Client: A phenylalanine in a loop is the only aromatic residue at this site on a Roadblock/LAMTOR2 domain-containing protein from Methanocella. What does a nanobody need here?

The target is: MLKRILSDLVKVEGVSAAAIVGRDGFIIEHVSNIQMDVDALGAMASTSVGTSEAMGIELSKGNFEQVLVELEKGPIMLSLVTGNEILAIVAEPGSNLGRIRYEVKKNKDRIAAAL

The starting nanobody is: AVQLQASGGGFVQPGGSLRLSCAASGFTRPPRGMGWFRQAPGKEREFVSYIIMIIGFTYYADSVKGRFTISRDNSKNTVYLQMNSLRAEDTATYYCAHLKKLNTYVTVSDVDYWGQGTQVTVSS

Predicted starting complex, target first:
């Protein structure tokens, strides 16, 4: 189940929330340890991925894989799972980005299979 | 069945104003990105404006910035395009559209549903 996989991701130290988002901004599933506007996350995550994807095409850099948004109160990581679904990870300041990237990569096939 | 019903087109002199509306129905989940494209005779359909319905963020083609304003009413699943300072080059069929994916560089390939169009004619 998607929710169980997302719960595992949120257990990673520094991760506050995880969500699966459609390209139209629809929240397919989410788990969060913090209060947040999940619908806003979905809309903005899908828009960010779409824009980053267009950048790759325009500059001949190939397909989108991941974008990391570094913010004053922690990063947001947006990764493609299937090409149609986005995994959004919301994390705290000072979180271990290498660990988070590893856990995302480790769980991509589980997420794709559960879709 | 998904339907996008556009209205509000018409004939206006340069410098005039028109307001378009588009009501969405038949969606199984609330529409997310809605907006407007336009097509003049002999030209390709081009992006005009869109709004992300739930958060209200708006996007405009450079050619209409400062003159056109998009807004929404989520209780009616409806978007509006207020067109001010109209010019002859704004003459086109205006199509309401729903986006299958959100983007800041919107093209026709981002659209999954189209309305039937409403004519806007700007002429002396």
């Amino acid at each position: 189940m998607l929710k169980r996989i997302l719960s595992d991701l949120v257990k990673v130290e520094g991760v506050s929330a995880a969500a699966i988002v459609g390209r139209d901004g629809f929240i397919i599933e989410h788990v969060s340890n913090i209060q947040m506007d999940v619908d806003a996350l979905g809309a903005m995550a899908s828009t960010s991925v779409g824009t980053s994807e267009a950048m790759g095409i325009e500059l001949s850099k190939g397909n989108f894989e991941q974008v990391l948004v570094e913010l004053e109160k922690g990063p947001i990581m947006l990764s493609l799972v299937t090409g149609n679904e986005i995994l959004a990870i919301v994390a705290e300041p000072g979180s271990n980005l290498g660990r988070i990237r590893y856990e995302v990569k480790k769980n991509k096939d589980r997420i794709a299979a559960a879709l | 069945a998904v339907q996008l019903q556009a209205s509000g087109g018409g004939f206006v002199q340069p410098g005039g104003s028109l307001r378009l509306s588009c009501a969405a129905s038949g969606f199984t989940r609330p529409p997310r990105g809605m907006g407007w494209f336009r097509q003049a005779p002999g030209k390709e359909r081009e992006f005009v404006s869109y709004i992300i319905m739930i958060i209200g963020f708006t996007y405009y083609a450079d050619s209409v910035k400062g003159r056109f304003t998009i807004s929404r009413d989520n209780s009616k699943n409806t978007v509006y395009l207020q067109m001010n300072s109209l010019r002859a080059e704004d003459t086109a069929t205006y199509y309401c559209a729903h986006l299958k994916k959100l983007n800041t560089y919107v093209t026709v390939s981002d659209v999954d549903y189209w309305g039937q169009g409403t004519q806007v004619t700007v002429s002396s």

Consultant: The structures are models, so every contact and binding outcome is computed rather than measured. Numbering runs sequentially along each chain, without an antibody scheme.

Client: The binder's Leu102, in CDR3, forms a backbone hydrogen bond with target Arg23 and nestles against Asp24, Ala43, Ser46 and Thr47. What does Leu102Val do?

Consultant: It ranks lower than the start, with no reliable bound arrangement. Valine is shorter and branches earlier, so it probably cannot fill the space between the target's loop and helix.

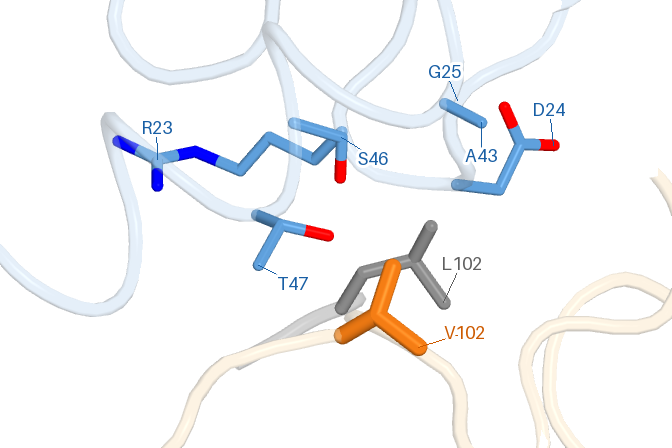
Leu102Val near target Arg23, Asp24, Ala43, Ser46 and Thr47, with the old side chain gray, the new one orange and target residues blue. Only one of the repeated predictions is pictured each time, with dashes for its possible hydrogen bonds; some don't hold up in repeat predictions, and the text doesn't count them.

Client: Lys101 rests against target Arg23, despite their like charges, and forms a salt bridge with Glu53. The binder's Thr104 hydrogen-bonds to target Thr51 through backbone and side chain. What about Lys101Asn with Thr104Gly?

Consultant: Predicted binding is weaker, and the placement is uncertain. The mutant gives up both a charge and a hydroxyl, and either loss could matter.

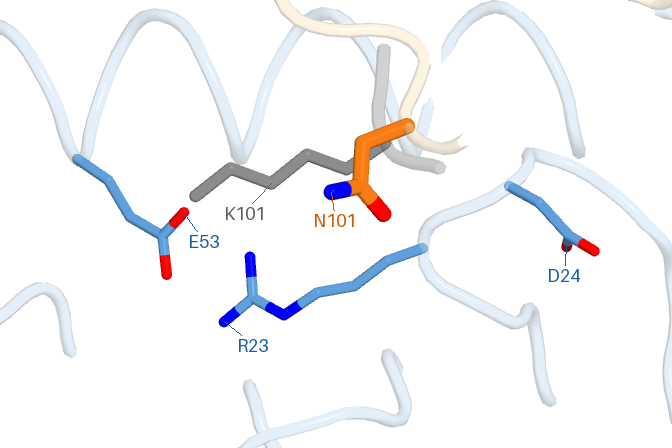
Lys101Asn with target Arg23, Asp24 and Glu53.

Client: In CDR2, Phe57 lies against target Met44, while Tyr59 grazes target Thr47. How does Phe57Tyr with Tyr59Arg fare?

Consultant: The pair is expected to hurt. No dependable complex emerges, and this mutant alone cannot separate the mutations.

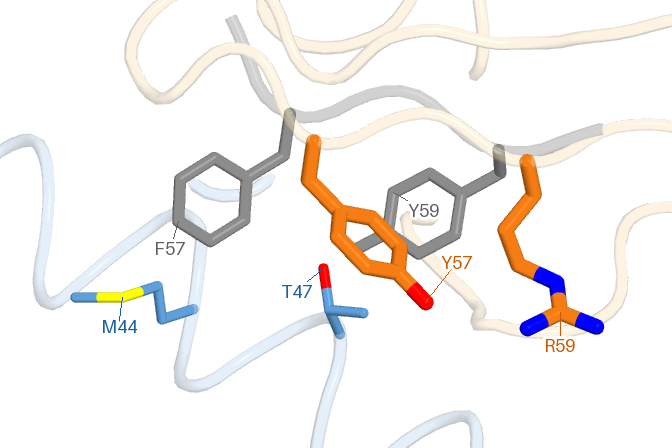
Phe57Tyr and Tyr59Arg with target Met44 and Thr47.

Client: And Lys101His, replacing the partner of target Glu53?

Consultant: Predicted binding is reduced. The new contacts are unclear, but histidine is shorter and mostly neutral, so it probably cannot keep the salt bridge.

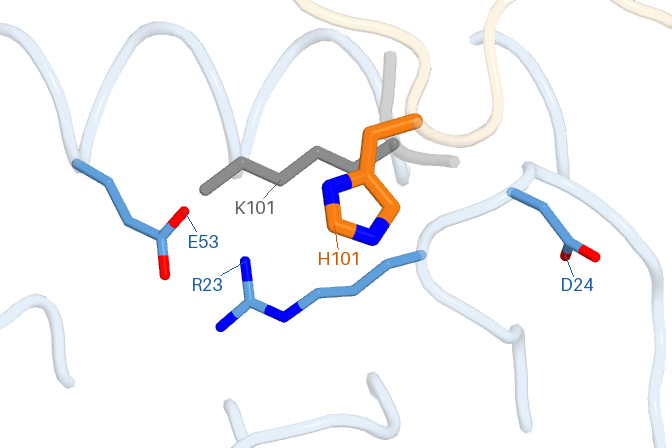
Lys101His beside target Arg23, Asp24 and Glu53.

Client: Arg29 in CDR1 leans on that loop phenylalanine, target Phe26. What happens with Arg29Glu?

Consultant: This mutant ranks lower and finds no convincing position. A negative charge may be unwelcome near target Asp24.

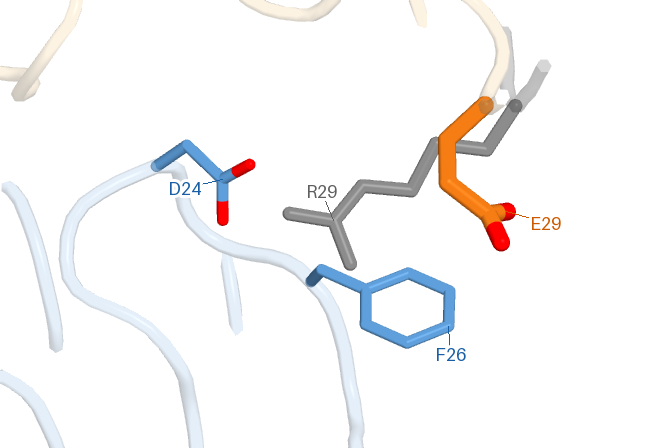
Arg29Glu with target Asp24 and Phe26.

Client: What if that neighbor of target Phe26 becomes aromatic, with Arg29Phe?

Consultant: Predicted binding is again weaker, with the geometry unresolved. Since a neutral ring also falls short, arginine's positive charge or flexible reach may be what counts.

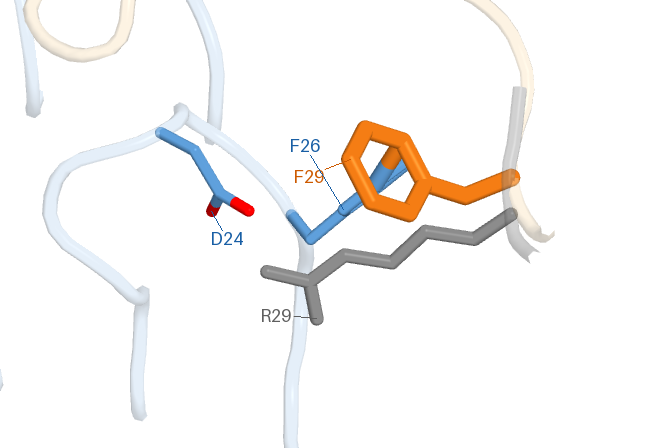
Arg29Phe with target Asp24 and Phe26.

Client: How about Thr104Asp, where threonine hydrogen-bonds to target Thr51?

Consultant: It is expected to hurt. There is no trustworthy structure to inspect, though stripping water from a carboxylate at an interface can be costly.

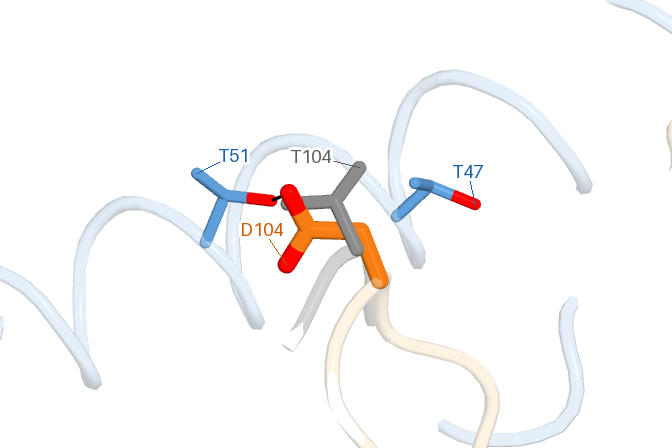
Thr104Asp near target Thr47 and Thr51.

Client: And Phe57Tyr alone, at the contact with target Met44?

Consultant: Predicted binding is essentially unchanged, so phenylalanine stays. Tyrosine still meets Met44, and its hydroxyl seems tolerated. That points to Tyr59Arg, alone or in combination, as the trouble in the earlier pair.

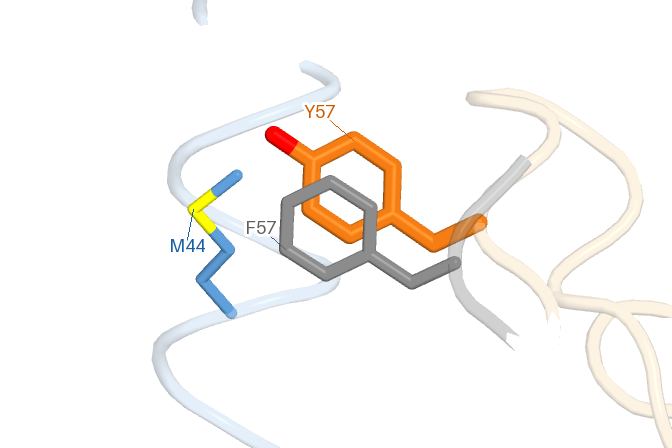
Phe57Tyr beside target Met44.

Client: Leu102Val with Thr104Leu changes the leucine between target loop and helix, and the threonine bonded to target Thr51. What follows?

Consultant: The mutant ranks lower, without a settled binding mode. Leu102Val is already unfavorable alone, so this says little about Thr104Leu.

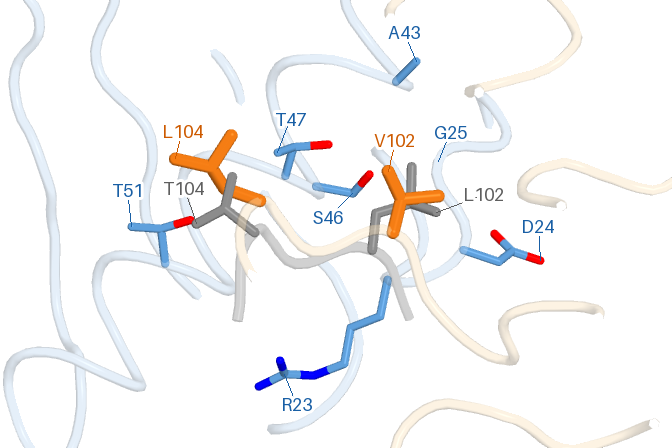
Leu102Val and Thr104Leu with target Arg23, Asp24, Ala43, Ser46, Thr47 and Thr51.

Client: What about Lys101Asn by itself, at the salt bridge to target Glu53?

Consultant: Predicted binding is reduced, and its contacts cannot be assigned. Like histidine, asparagine lacks lysine's reach and full charge, which likely explains both results.

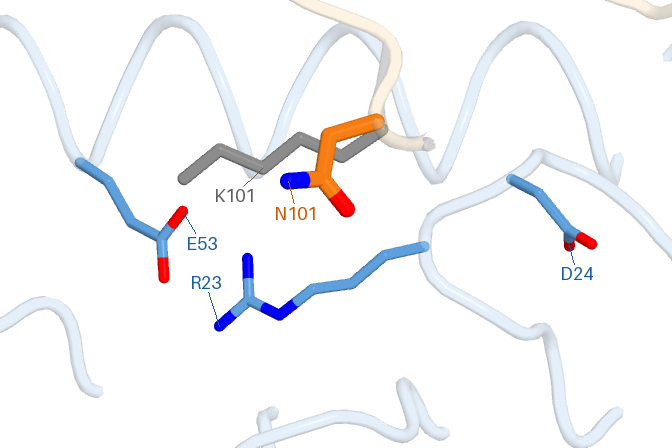
Lys101Asn near target Arg23, Asp24 and Glu53.

Client: Arg32 in CDR1 touches target Asp24 and Phe26. How does Arg32Val compare with the start?

Consultant: It ranks far higher and becomes the best design so far. Val32 sits against target Gly25 and Phe26. The binder's Pro30 now meets Phe26 too, and its Thr104 presses on target Thr51. Meanwhile binder Asn103 loses its bond to the Thr51 backbone, and binder Tyr105 loses contact with that residue. A compact, nonpolar side chain probably lets CDR1 settle around the ring.

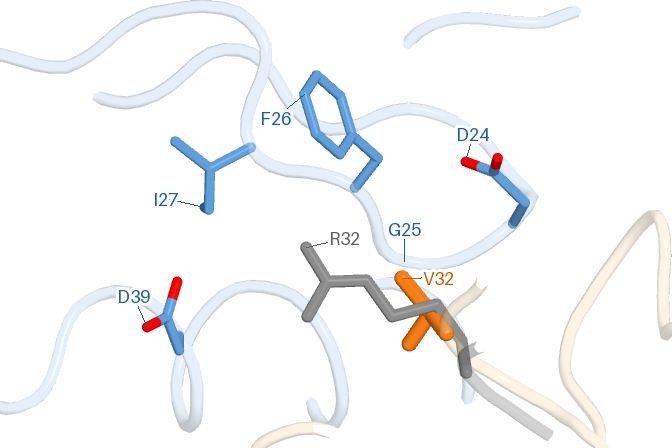
Arg32Val with target Asp24, Gly25 and Phe26.

Client: With Val32 carried forward, the backbones of Lys100 and Leu102 bond to those of target Asp24 and Arg23, and the leucine still reaches the helix. What does Lys100Asn with Leu102Tyr do?

Consultant: Predicted binding is far weaker, with no credible docked arrangement. Tyrosine may be too bulky for leucine's space, although Lys100Asn could contribute.

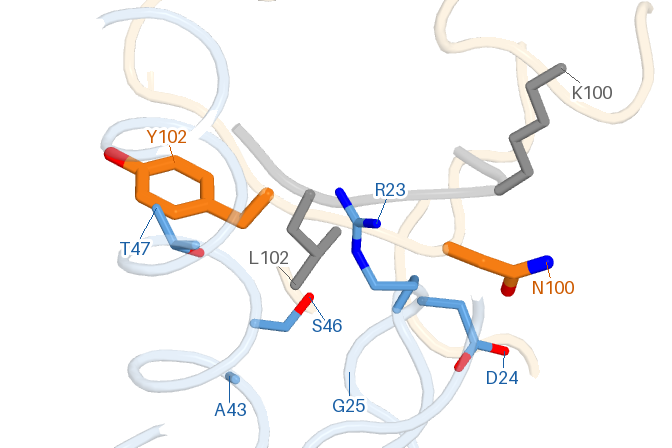
Leu102Tyr and Lys100Asn laid onto the earlier design's pose, near target Arg23, Asp24, Ala43 and Thr47.

Client: And Leu102Val in this background, where leucine spans the same loop and helix?

Consultant: It ranks far lower than the best design so far and cannot be placed reliably. Val32 apparently does not relieve the need for leucine's reach.

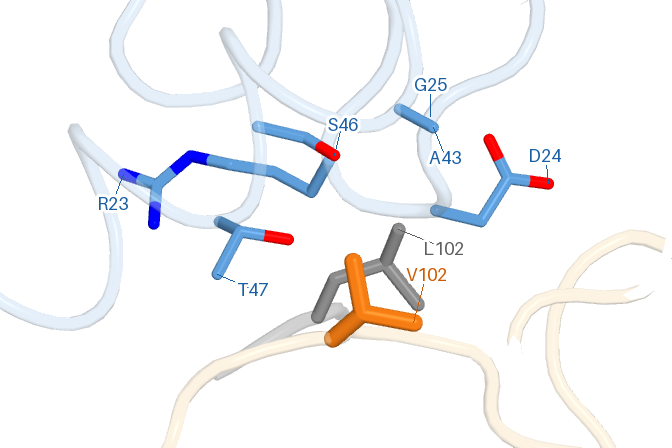
Leu102Val among target Arg23, Asp24, Ala43, Ser46 and Thr47.

Client: In the Val32 design, Asn103 hydrogen-bonds to target Thr51. What about Asn103His?

Consultant: Predicted binding is reduced. Histidine lies against target Gly50 and Thr51 without that bond. Binder Val32 also slips off target Phe26, and binder Thr104 stops packing against Thr51, suggesting that the ring shifts the wider fit.

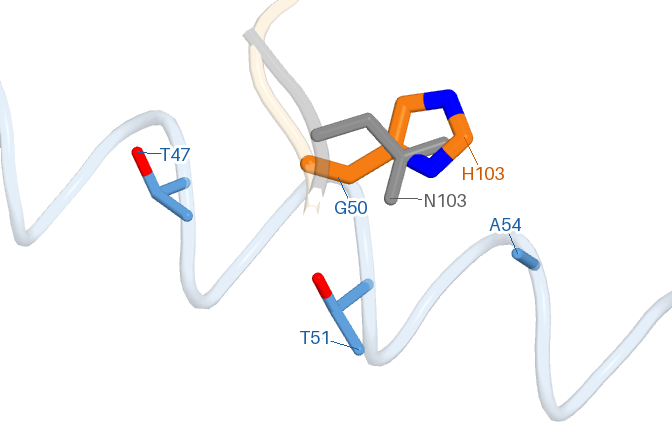
Asn103His near target Gly50 and Thr51.

Client: Arg29 now forms a salt bridge with target Asp24 besides touching Phe26, and the binder's Tyr50 brushes target Thr47. How does Arg29Tyr with Tyr50Lys fare?

Consultant: It is expected to hurt greatly, and the complex is poorly defined. Losing the salt bridge would fit the other mutants at position 29, but Tyr50Lys may share the blame.

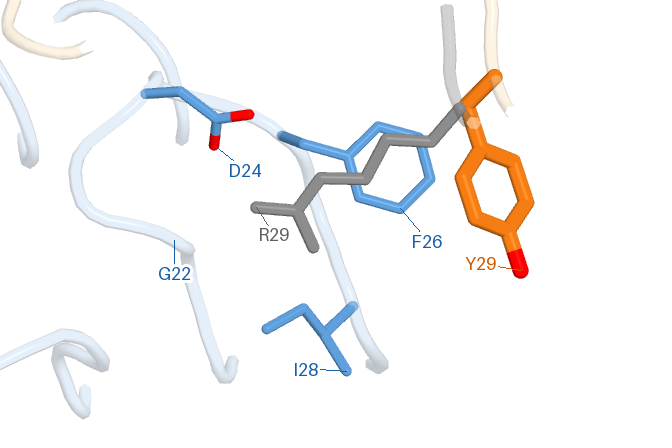
Arg29Tyr laid onto the earlier design's pose, near target Asp24 and Phe26.

Client: Thr104 both bonds to and presses on target Thr51. What does Thr104Ser do?

Consultant: It ranks lower. Yet serine keeps those interactions, and binder Tyr105 regains contact with Thr51, so the contacts do not explain the result.

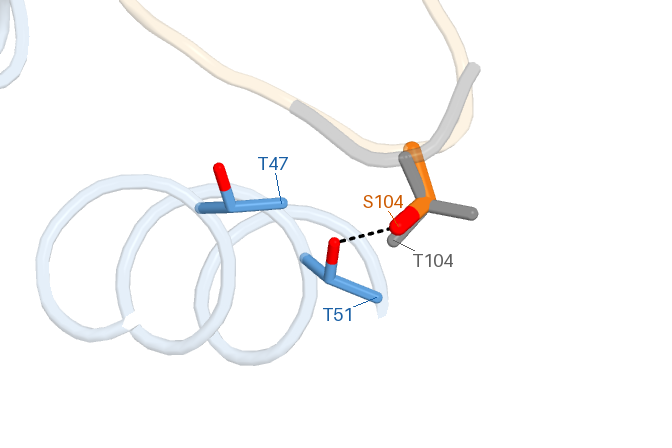
Thr104Ser with target Thr47 and Thr51.

Client: And Asn103Thr with Thr104Tyr, changing both hydrogen-bond partners of target Thr51?

Consultant: Predicted binding is improved, and both join Val32 in the best design so far. Thr103 rests on target Gly50 and bonds to its backbone. Tyr104 gives up the side-chain bond to Thr51 but keeps the backbone bond and packing, and binder Tyr105 touches Thr51 again. The pair may fit the helix more snugly, since glycine leaves its backbone accessible, but neither mutation can be credited alone.

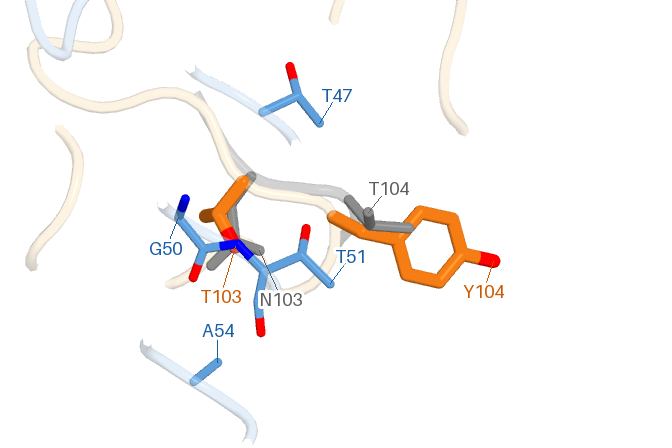
Asn103Thr and Thr104Tyr with target Thr47, Gly50, Thr51 and Ala54.

Client: From there, what about Lys101Tyr with Tyr104Leu? The lysine contacts target Arg23 and Glu53, and the tyrosine target Thr51.

Consultant: This mutant ranks far lower. Tyr101 still touches Arg23 but has no salt bridge, while Leu104 keeps the Thr51 contacts. Binder Pro30, Phe57 and Tyr105 lose contact with target Phe26, Met44 and Thr51, respectively. The missing bridge is a plausible cause, given the other mutants at 101, though Tyr104Leu is not cleared.

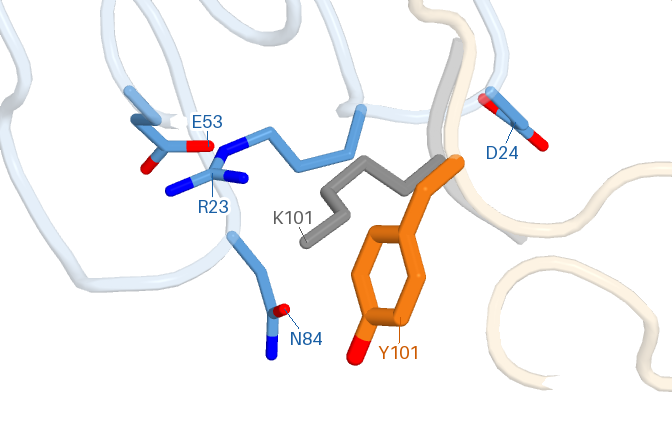
Lys101Tyr near target Arg23, Asp24 and Glu53.

Client: Ile54 in CDR2 sits against target Asp39. What happens with Ile54Thr?

Consultant: Predicted binding is stronger, and the mutation is kept. Threonine still touches Asp39, although binder Tyr105 leaves target Thr51. A smaller, polar side chain probably suits a charged neighbor better, even with no new hydrogen bond evident.

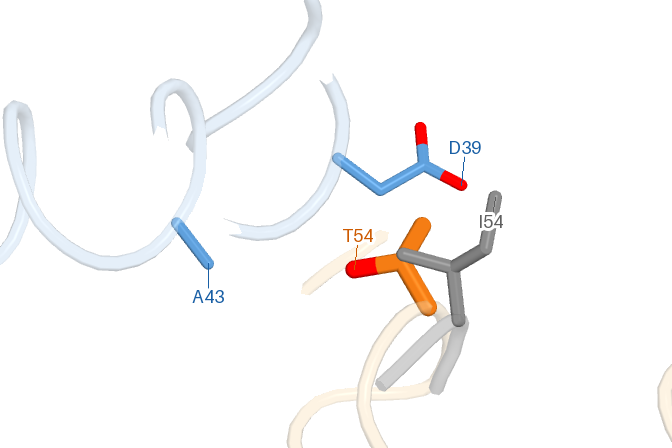
Ile54Thr with target Asp39 and Ala43.

Client: Which design is best overall?

Consultant: The one carrying Arg32Val, Ile54Thr, Asn103Thr and Thr104Tyr. It ranks far higher than the start, and its interface is predicted with confidence.

Its sequence is: AVQLQASGGGFVQPGGSLRLSCAASGFTRPPVGMGWFRQAPGKEREFVSYIIMTIGFTYYADSVKGRFTISRDNSKNTVYLQMNSLRAEDTATYYCAHLKKLTYYVTVSDVDYWGQGTQVTVSS

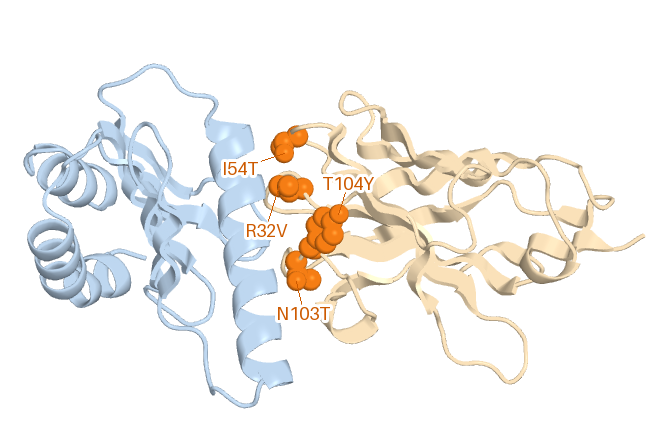
The final complex, with the target pale blue, the binder pale orange and side chains that differ from the start as orange spheres.

Client: So what does this target want from a binder?

Consultant: The predictions favor a CDR3 whose backbone, at 100 and 102, pairs with target Asp24 and Arg23. Leucine at 102 fills the space between loop and helix, and lysine at 101 reaches target Glu53. Threonine at 103 and tyrosine at 104 are favored together along target Gly50 and Thr51.

Around target Phe26, they favor the binder's Pro30, a compact nonpolar residue at 32, and Arg29, which also pairs with target Asp24. In CDR2, small, polar Thr54 suits target Asp39, while the binder's Ile55 covers target Ala40 and Ala43. Position 57 appears to accept phenylalanine or tyrosine.

They argue against removing the positive charge at 29 or 101, shortening the leucine at 102, keeping arginine at 32, or placing histidine at 103 or aspartate or serine at 104.